# Designing a minibinder against an NYN domain-containing protein

The target is an NYN domain-containing protein from Actinomycetes.

Target sequence: MNGKFTSLRSHRAIHLIDAENLVGGPVLSRLDVVRLRDAYSTSVPVGPMDHIVVATAHNSLLSVGAEWRGIRHEMRSGKDGADICLAEIVVYEHLAERFESIFIGSGDGGLAPFAAHLASQGASVTAVSRIGSLSPRMRLAASNIIYLDRPNVAAAMAS

Starting minibinder sequence: MMNEEELIEEKKAVLRFTVRLYAKKAKMRAEIGGSNEKLDRRLDSLYQLINQVAAQIEKLEAELN

Predicted complex (target, then binder):
């Protein structure tokens, strides 16, 4: 019964989120963070055992800290900094051994190799993207696709 | 669904990334000196991943040819 665990891996996912990719622009204000957090949790099934990693540029540190608590915040400035940061997590952290499901919050083709790698290791890999922003490479590499649950992410985030 | 040729190319991209990261971290490790268990574990993990992915690529290429 109830309360019995069969496996911690089988009941949890990790979410690797490129915040600016999902917003389609800079994530600077606390309101930007609130809108992203809410849009993500509306569209993506986030379980109570799930790990959430949010990658941003350094100038978002205070806003994310204020509005998205209980998550792992990773900062990497520079061109493709969030992609590089998330790729490093994939190669360091043995994710397919630790999580049944892996969500990649980015449509960027730069993460397609790591999505394909994780899927080849047996993980369920879901790409989460804005409508119209999913690269062909990521579409091919991911096991599943979730589009943010509205035709216009900016409009959904403003409501 | 990704075919074998596409999978080989994506695994090569993972391999290139991991080798570059290993080289960067190995240089950092040499500059630090002394004991650093966290960085040693990361270097070992990267080294193992490099060998695993390289072997996977070789197997896939052999099956393709």

All the structures and binding outcomes described here come from computation, and none has been measured.

## Trial 1: Thr18Leu/Leu49Ile

The binder mutations Thr18Leu/Leu49Ile rank lower than the starting design, which remains the current lead. Both sit near the target's Val91. Leucine at 18, in the binder's first helix, rests against this valine where threonine only grazed it, while isoleucine at 49, in the second helix, largely loses touch with it. Binder Leu46 also leaves Val91, and binder Ser45 loses its hydrogen bond to the target's His94. The second helix's losses may outweigh the added contact.

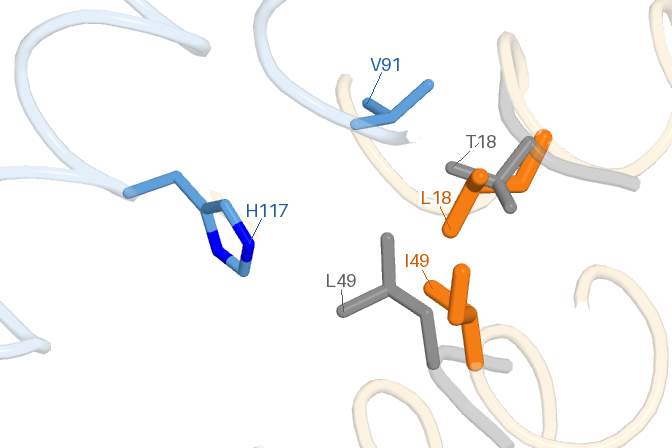
Thr18Leu/Leu49Ile near Val91 and His117, with old side chains in gray, new ones in orange and target residues in blue. These views use one predicted model apiece and draw its polar contacts as dashes; the description keeps to bonds found in a majority of the models.

## Trial 2: Lys11Arg/Ser45Asn

Lys11Arg/Ser45Asn is predicted to be severely damaging. In the current lead, Lys11 on the first helix hydrogen-bonds to the target's Ser120, and Ser45 on the second to the target's His94. Both replacements can form hydrogen bonds too, but they are bulkier, and the variant cannot be placed reliably on the target. Either mutation could be responsible.

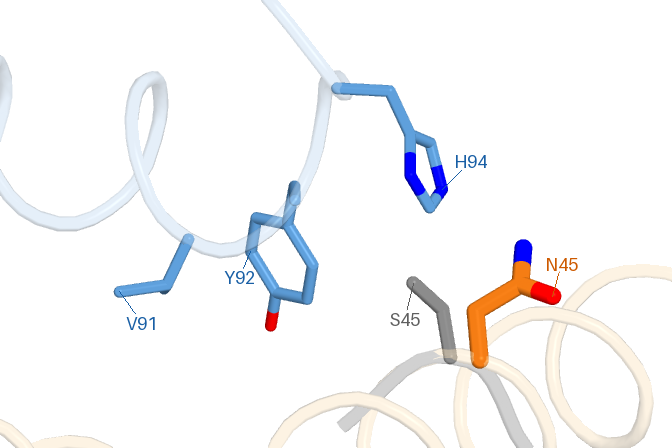
Ser45Asn near the target's Val91, Tyr92 and His94, with the variant overlaid on the earlier design's pose.

## Trial 3: Met2Trp

Met2Trp makes a far poorer predicted binder. Position 2 lies in the binder's N-terminal loop, and tryptophan meets the same nonpolar target residues as methionine: Ala116, Leu140 and Ala141. Along the first helix, however, Glu10, Lys11 and Val14 lose their contacts with the target's Ala116, Ser120 and His117, respectively. The large double ring may fit only by nudging that helix out of place.

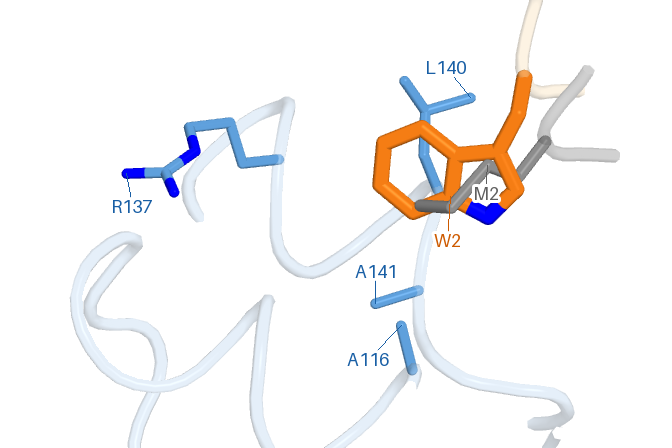
Met2Trp beside the target's Ala116, Arg137, Leu140 and Ala141.

## Trial 4: Lys25Asn

Lys25Asn is predicted to strengthen binding and becomes the current lead. Lysine at this first-helix position only brushes the target's Tyr92, whereas asparagine hydrogen-bonds to it. A short amide is plausibly easier to hold in place than a long, flexible amine. Nearby, binder Leu21 gains contact with the target's Val91 as binder Leu46 loses it.

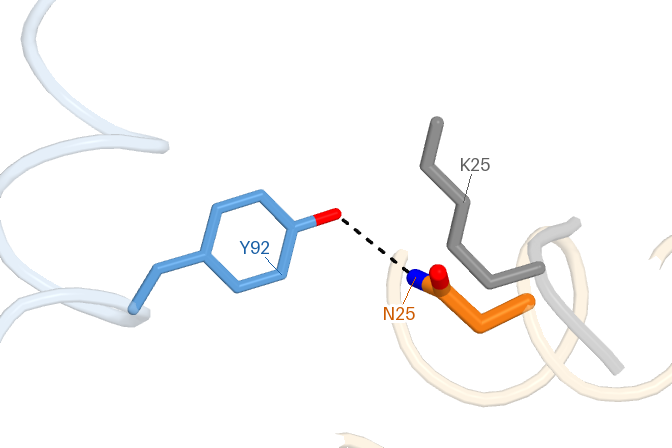
Lys25Asn next to the target's Tyr92.

## Trial 5: Met2Ile

Met2Ile ranks lower than the current lead and is dropped. Methionine lies against the target's Leu140 and Ala141, but isoleucine only skims Ala116 and Leu140. Binder Ser45 also loses its hydrogen bond to the target's His94. Isoleucine is hydrophobic, but it is shorter and branches near the backbone, so it probably lacks the reach to cover this patch.

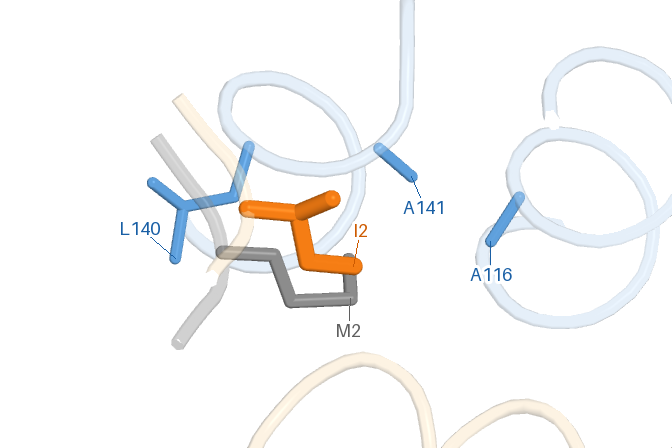
Met2Ile near the target's Ala116, Leu140 and Ala141.

## Trial 6: Arg42Leu/Leu49Pro

The second-helix pair Arg42Leu/Leu49Pro is predicted to be very harmful, and no dependable bound structure emerges. In the current lead, Arg42 leans on the target's Tyr92, and Leu49 makes only glancing contact with the target's Val91 and His117. Proline lacks the backbone NH that a helix relies on, making it a natural suspect, but losing the arginine could matter too.

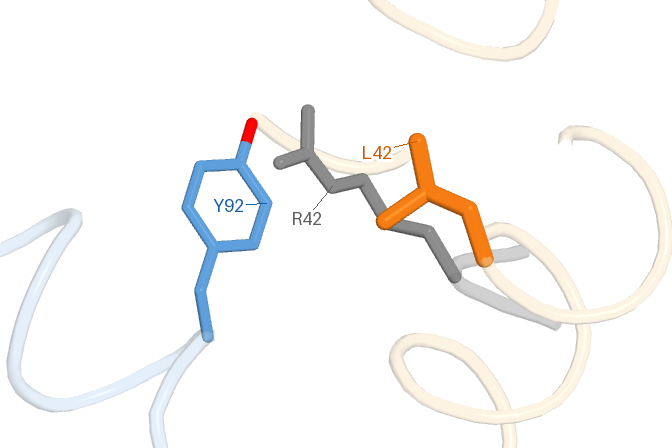
Arg42Leu near the target's Tyr92, with the variant overlaid on the earlier design's pose.

## Trial 7: Glu10Asp/Phe17Lys

Glu10Asp/Phe17Lys, both in the first helix, ranks far lower and leaves the binder's placement uncertain. In the current lead, Glu10 touches the target's Ala112 and Pro113 and forms a salt bridge with its Arg137. Phe17 nestles among the target's Ala87, Glu88, Val91 and Phe114. Aspartate shortens the acid's reach, and lysine brings a charge to a mostly nonpolar site. Either change could explain the result.

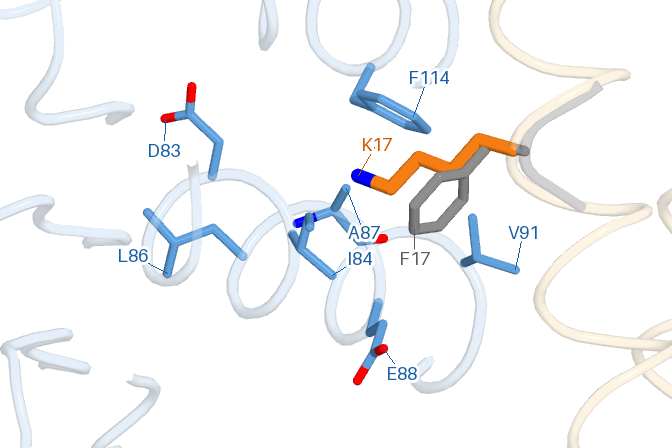
Phe17Lys among target residues including Ala87, Glu88, Val91 and Phe114, with the variant overlaid on the earlier design's pose.

## Trial 8: Met2Gln/Glu10Tyr

Met2Gln/Glu10Tyr is predicted to be tolerated, though it does not displace the current lead. Polar glutamine gives up methionine's hold on the target's Leu140 and Ala141. Tyrosine loses the salt bridge, but spreads across the target's Ala112, Pro113, Ala116, Arg137 and Leu140 and hydrogen-bonds to the Arg137 backbone. Binder Asn3, Glu6 and Leu7 also settle against Leu140. These gains and losses may roughly cancel.

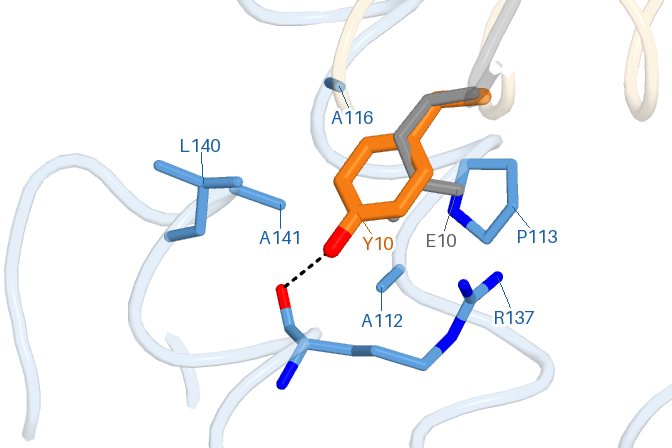
Glu10Tyr with the target's Ala112, Pro113, Ala116, Arg137, Leu140 and Ala141.

## Trial 9: Phe17Leu

Phe17Leu on its own is predicted to weaken binding greatly. Leucine keeps the hydrophobic character of the residue facing the target's Ala87, Glu88, Val91 and Phe114, yet the variant has no trustworthy bound position. The site seems to need the size and flat face of an aromatic ring. Losing Phe17 might therefore be enough to account for trial 7.

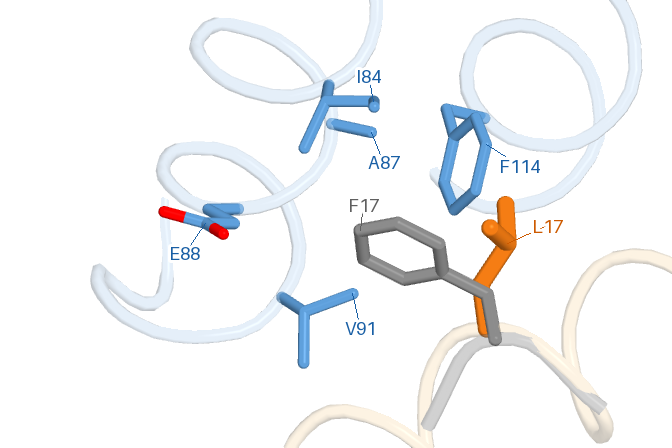
Phe17Leu near the target's Ile84, Ala87, Glu88, Val91 and Phe114, with the variant overlaid on the earlier design's pose.

## Trial 10: Glu10Thr/Phe17Ile

With Glu10Thr/Phe17Ile, the design is a much poorer predicted binder, and how it would sit on the target is unclear. Threonine cannot form a salt bridge with the target's Arg137, and isoleucine removes the ring beside the target's Val91 and Phe114. The result fits a need for an aromatic residue at 17, although threonine's share is unknown.

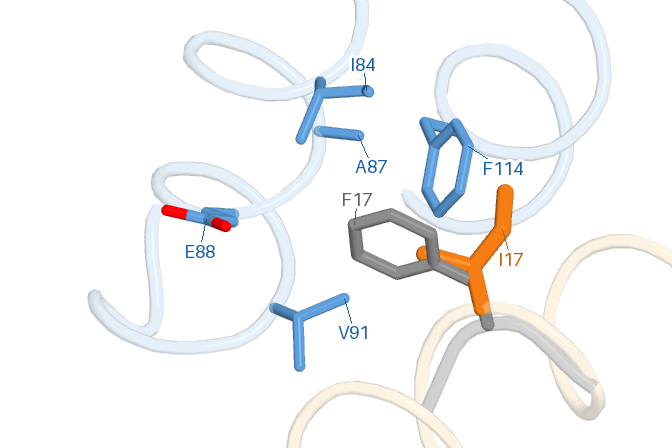
Phe17Ile near the target's Ile84, Ala87, Glu88, Val91 and Phe114, with the variant overlaid on the earlier design's pose.

## Trial 11: Glu10Phe

Glu10Phe is predicted to be harmless, with no clear gain, so the current lead keeps glutamate. Phenylalanine retains contact with the target's Ala112 and Pro113 and extends over Ala116, Arg137 and Ala141. The salt bridge is thus dispensable in this variant, perhaps because broader nonpolar contact makes up for it.

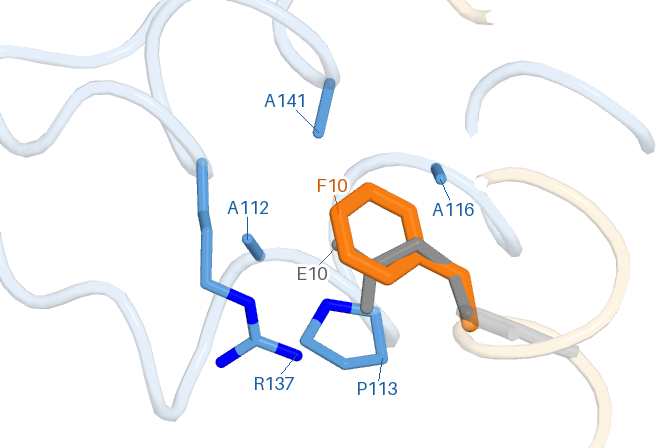
Glu10Phe against the target's Ala112, Pro113, Ala116, Arg137 and Ala141.

## Trial 12: Met2Phe/Val14Phe

Met2Phe/Val14Phe is predicted to be advantageous, and both mutations join Lys25Asn in the current lead. Phe2 keeps methionine's contacts with the target's Leu140 and Ala141 and adds Arg137. On the first helix, Phe14 keeps valine's contacts with the target's Pro113, Phe114 and His117 and reaches across to Val91. Binder Glu10 loses contact with the target's Ala112.

The rings probably cover these surfaces more fully, with Phe2 perhaps supplying reach without tryptophan's bulk. Because the mutations arrive together, neither can be credited alone.

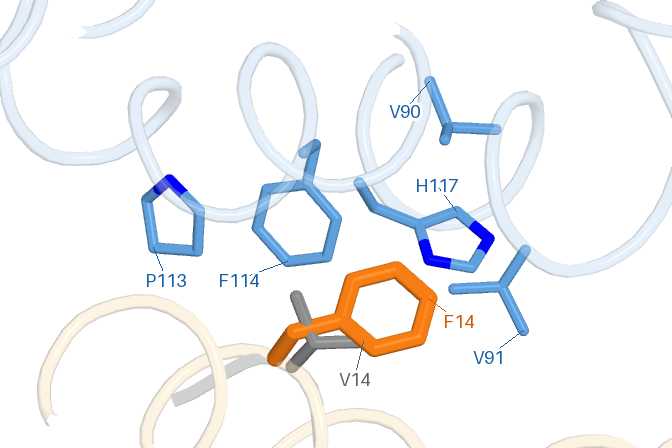
Val14Phe among the target's Val90, Val91, Pro113, Phe114 and His117.

## Trial 13: Met1Gly/Ser45Ile

Met1Gly/Ser45Ile ranks about level with the current lead and is not kept. The binder's first residue only brushes the target's Leu140, whether it is methionine or glycine. Ser45 by now has little contact with the target's His94, whereas isoleucine rests against both His94 and Tyr92. Binder Leu49 gains contact with the target's Val91 while binder Leu21 loses it, so the packing may be largely redistributed.

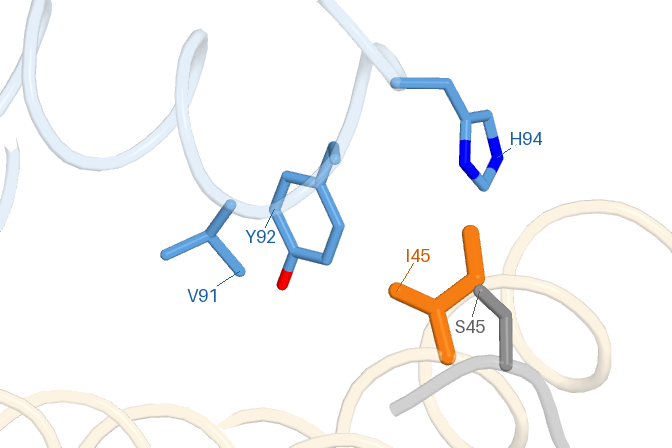
Ser45Ile beside the target's Val91, Tyr92 and His94.

## Trial 14: Met1Gly

Alone, Met1Gly is predicted to be tolerated, and the current lead stands. Contact with the target's Leu140 is marginal before and after. Since the whole side chain can go without a clear effect, this end of the binder's loop probably contributes little.

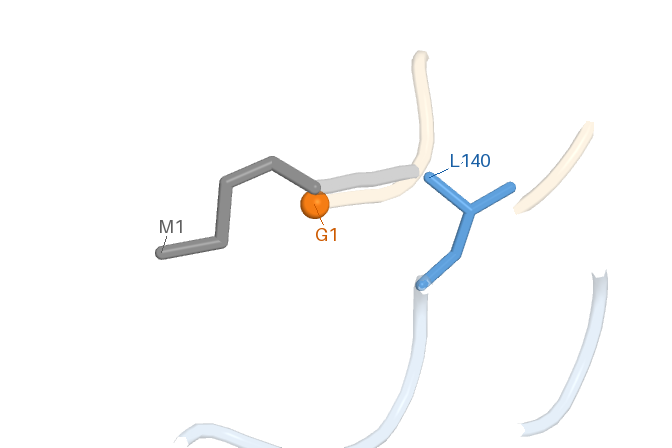
Met1Gly near the target's Leu140.

## Trial 15: Ala13Leu/Ala54Glu

Ala13Leu/Ala54Glu leaves predicted binding essentially unchanged and is not adopted. Leucine at 13, on the first helix, meets the target's Pro113 just as alanine does. Position 54, on the second helix, has no lasting target contact with either side chain. Binder Phe17 picks up the target's Ile84, without evident benefit. There seems to be room at 13 for a larger residue, but little for it to gain.

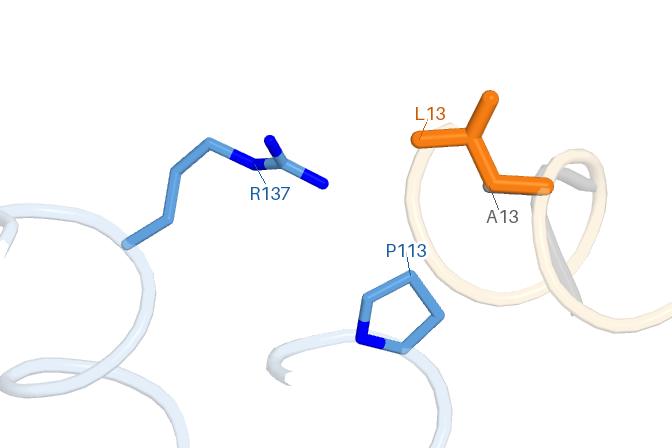
Ala13Leu near the target's Pro113 and Arg137.

## Trial 16: Asn3Thr

Asn3Thr is predicted to be harmless but no improvement, so it is set aside. Neither polar side chain engages the target consistently from this position in the binder's loop. Binder Phe17 again gains contact with the target's Ile84, which suggests that this contact can come and go with little consequence.

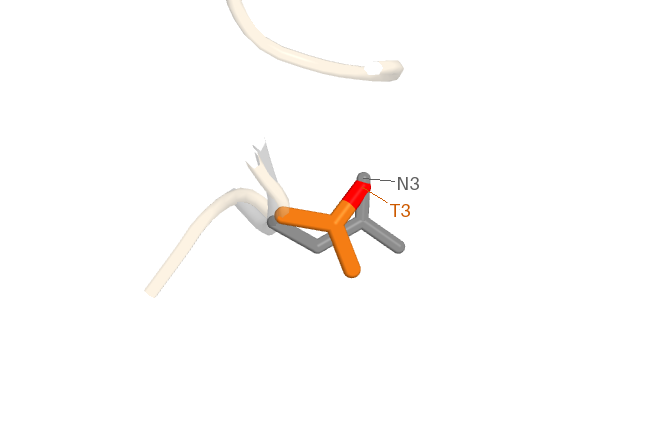
Asn3Thr, with no target residue close enough to be drawn.

## Trial 17: Ser45Ile

By itself, Ser45Ile ranks much the same as the current lead, which keeps serine. As in trial 13, isoleucine replaces a faint touch on the target's His94 with fuller contact against Tyr92 and His94. Binder Thr18 and Leu49 move onto the target's Val91, and binder Leu21 leaves it. Additional contacts here do not translate into a higher ranking.

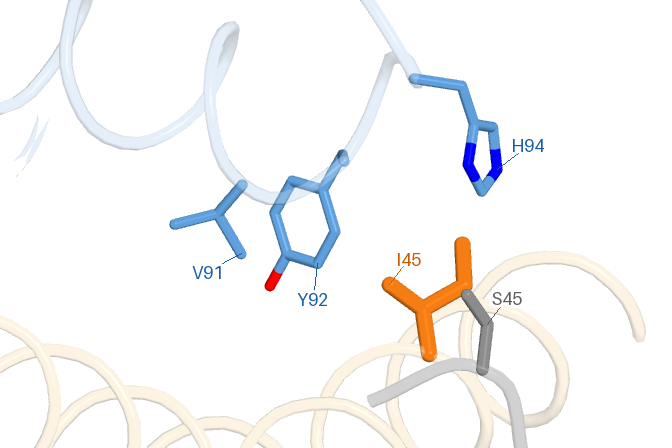
Ser45Ile with the target's Val91, Tyr92 and His94.

## Trial 18: Leu21Ala

Leu21Ala is predicted to be tolerated, with no advantage over the current lead. From the first helix, leucine touches the target's Glu88, Val91 and Tyr92, while alanine retains only Tyr92. Binder Leu46 and Leu49 gain contact with Val91, so the second helix may be compensating for the smaller side chain.

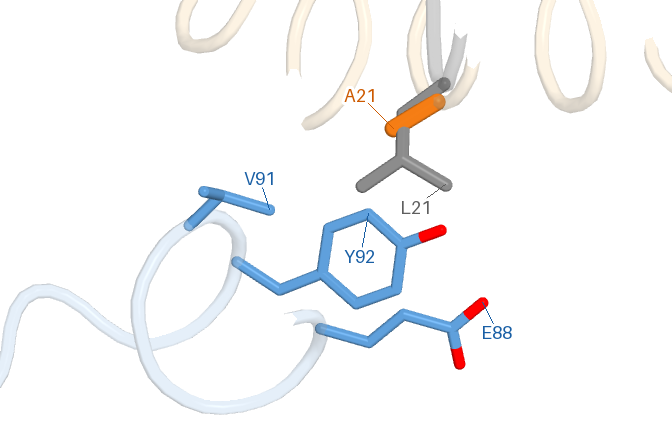
Leu21Ala near the target's Glu88, Val91 and Tyr92.

## What this target wants from a binder

The best design overall comes from trial 12 and carries Met2Phe/Val14Phe/Lys25Asn. It ranks higher than the starting design, and its interface is predicted with confidence.

Final sequence: MFNEEELIEEKKAFLRFTVRLYAKNAKMRAEIGGSNEKLDRRLDSLYQLINQVAAQIEKLEAELN

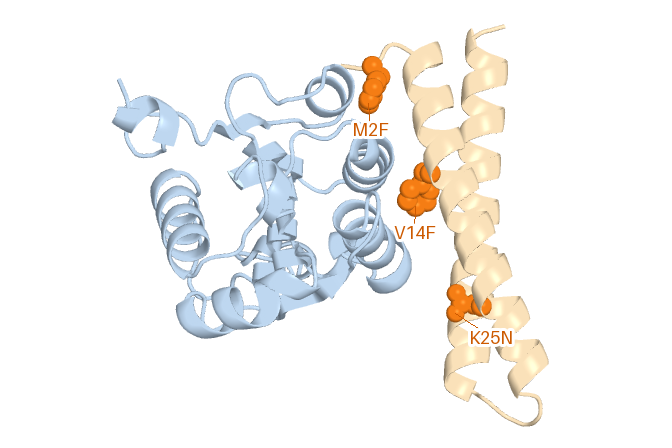
The whole final complex, with the target in pale blue, the binder in pale orange and side chains that differ from the start as orange spheres.

The predictions favor aromatic rings against the target's helical surface. The clearest case is binder Phe17, set among the target's Ala87, Glu88, Val91 and Phe114: every variant that replaces it ranks far lower. Binder Phe14, spanning the target's Val91, Pro113, Phe114 and His117, and binder Phe2, covering the target's Arg137, Leu140 and Ala141, are favored as a pair. They also favor a short hydrogen-bonding side chain, asparagine, at binder position 25 beside the target's Tyr92, which binder Leu21, Arg42 and Leu46 also contact.

Other binder positions allow more choice. Position 10 accepts either glutamate, paired with the target's Arg137, or an aromatic ring. Alanine at 21 and isoleucine at 45 are tolerated, and the changes tried at 1, 3, 13 and 54 make little difference.

The predictions argue against losing the ring at binder position 17, even to leucine, and against tryptophan or isoleucine at 2. They also disfavor Thr18Leu/Leu49Ile, Lys11Arg/Ser45Asn and Arg42Leu/Leu49Pro, though only as pairs. Hydrophobicity alone is a poor guide on this target, where side-chain size and shape appear to matter just as much.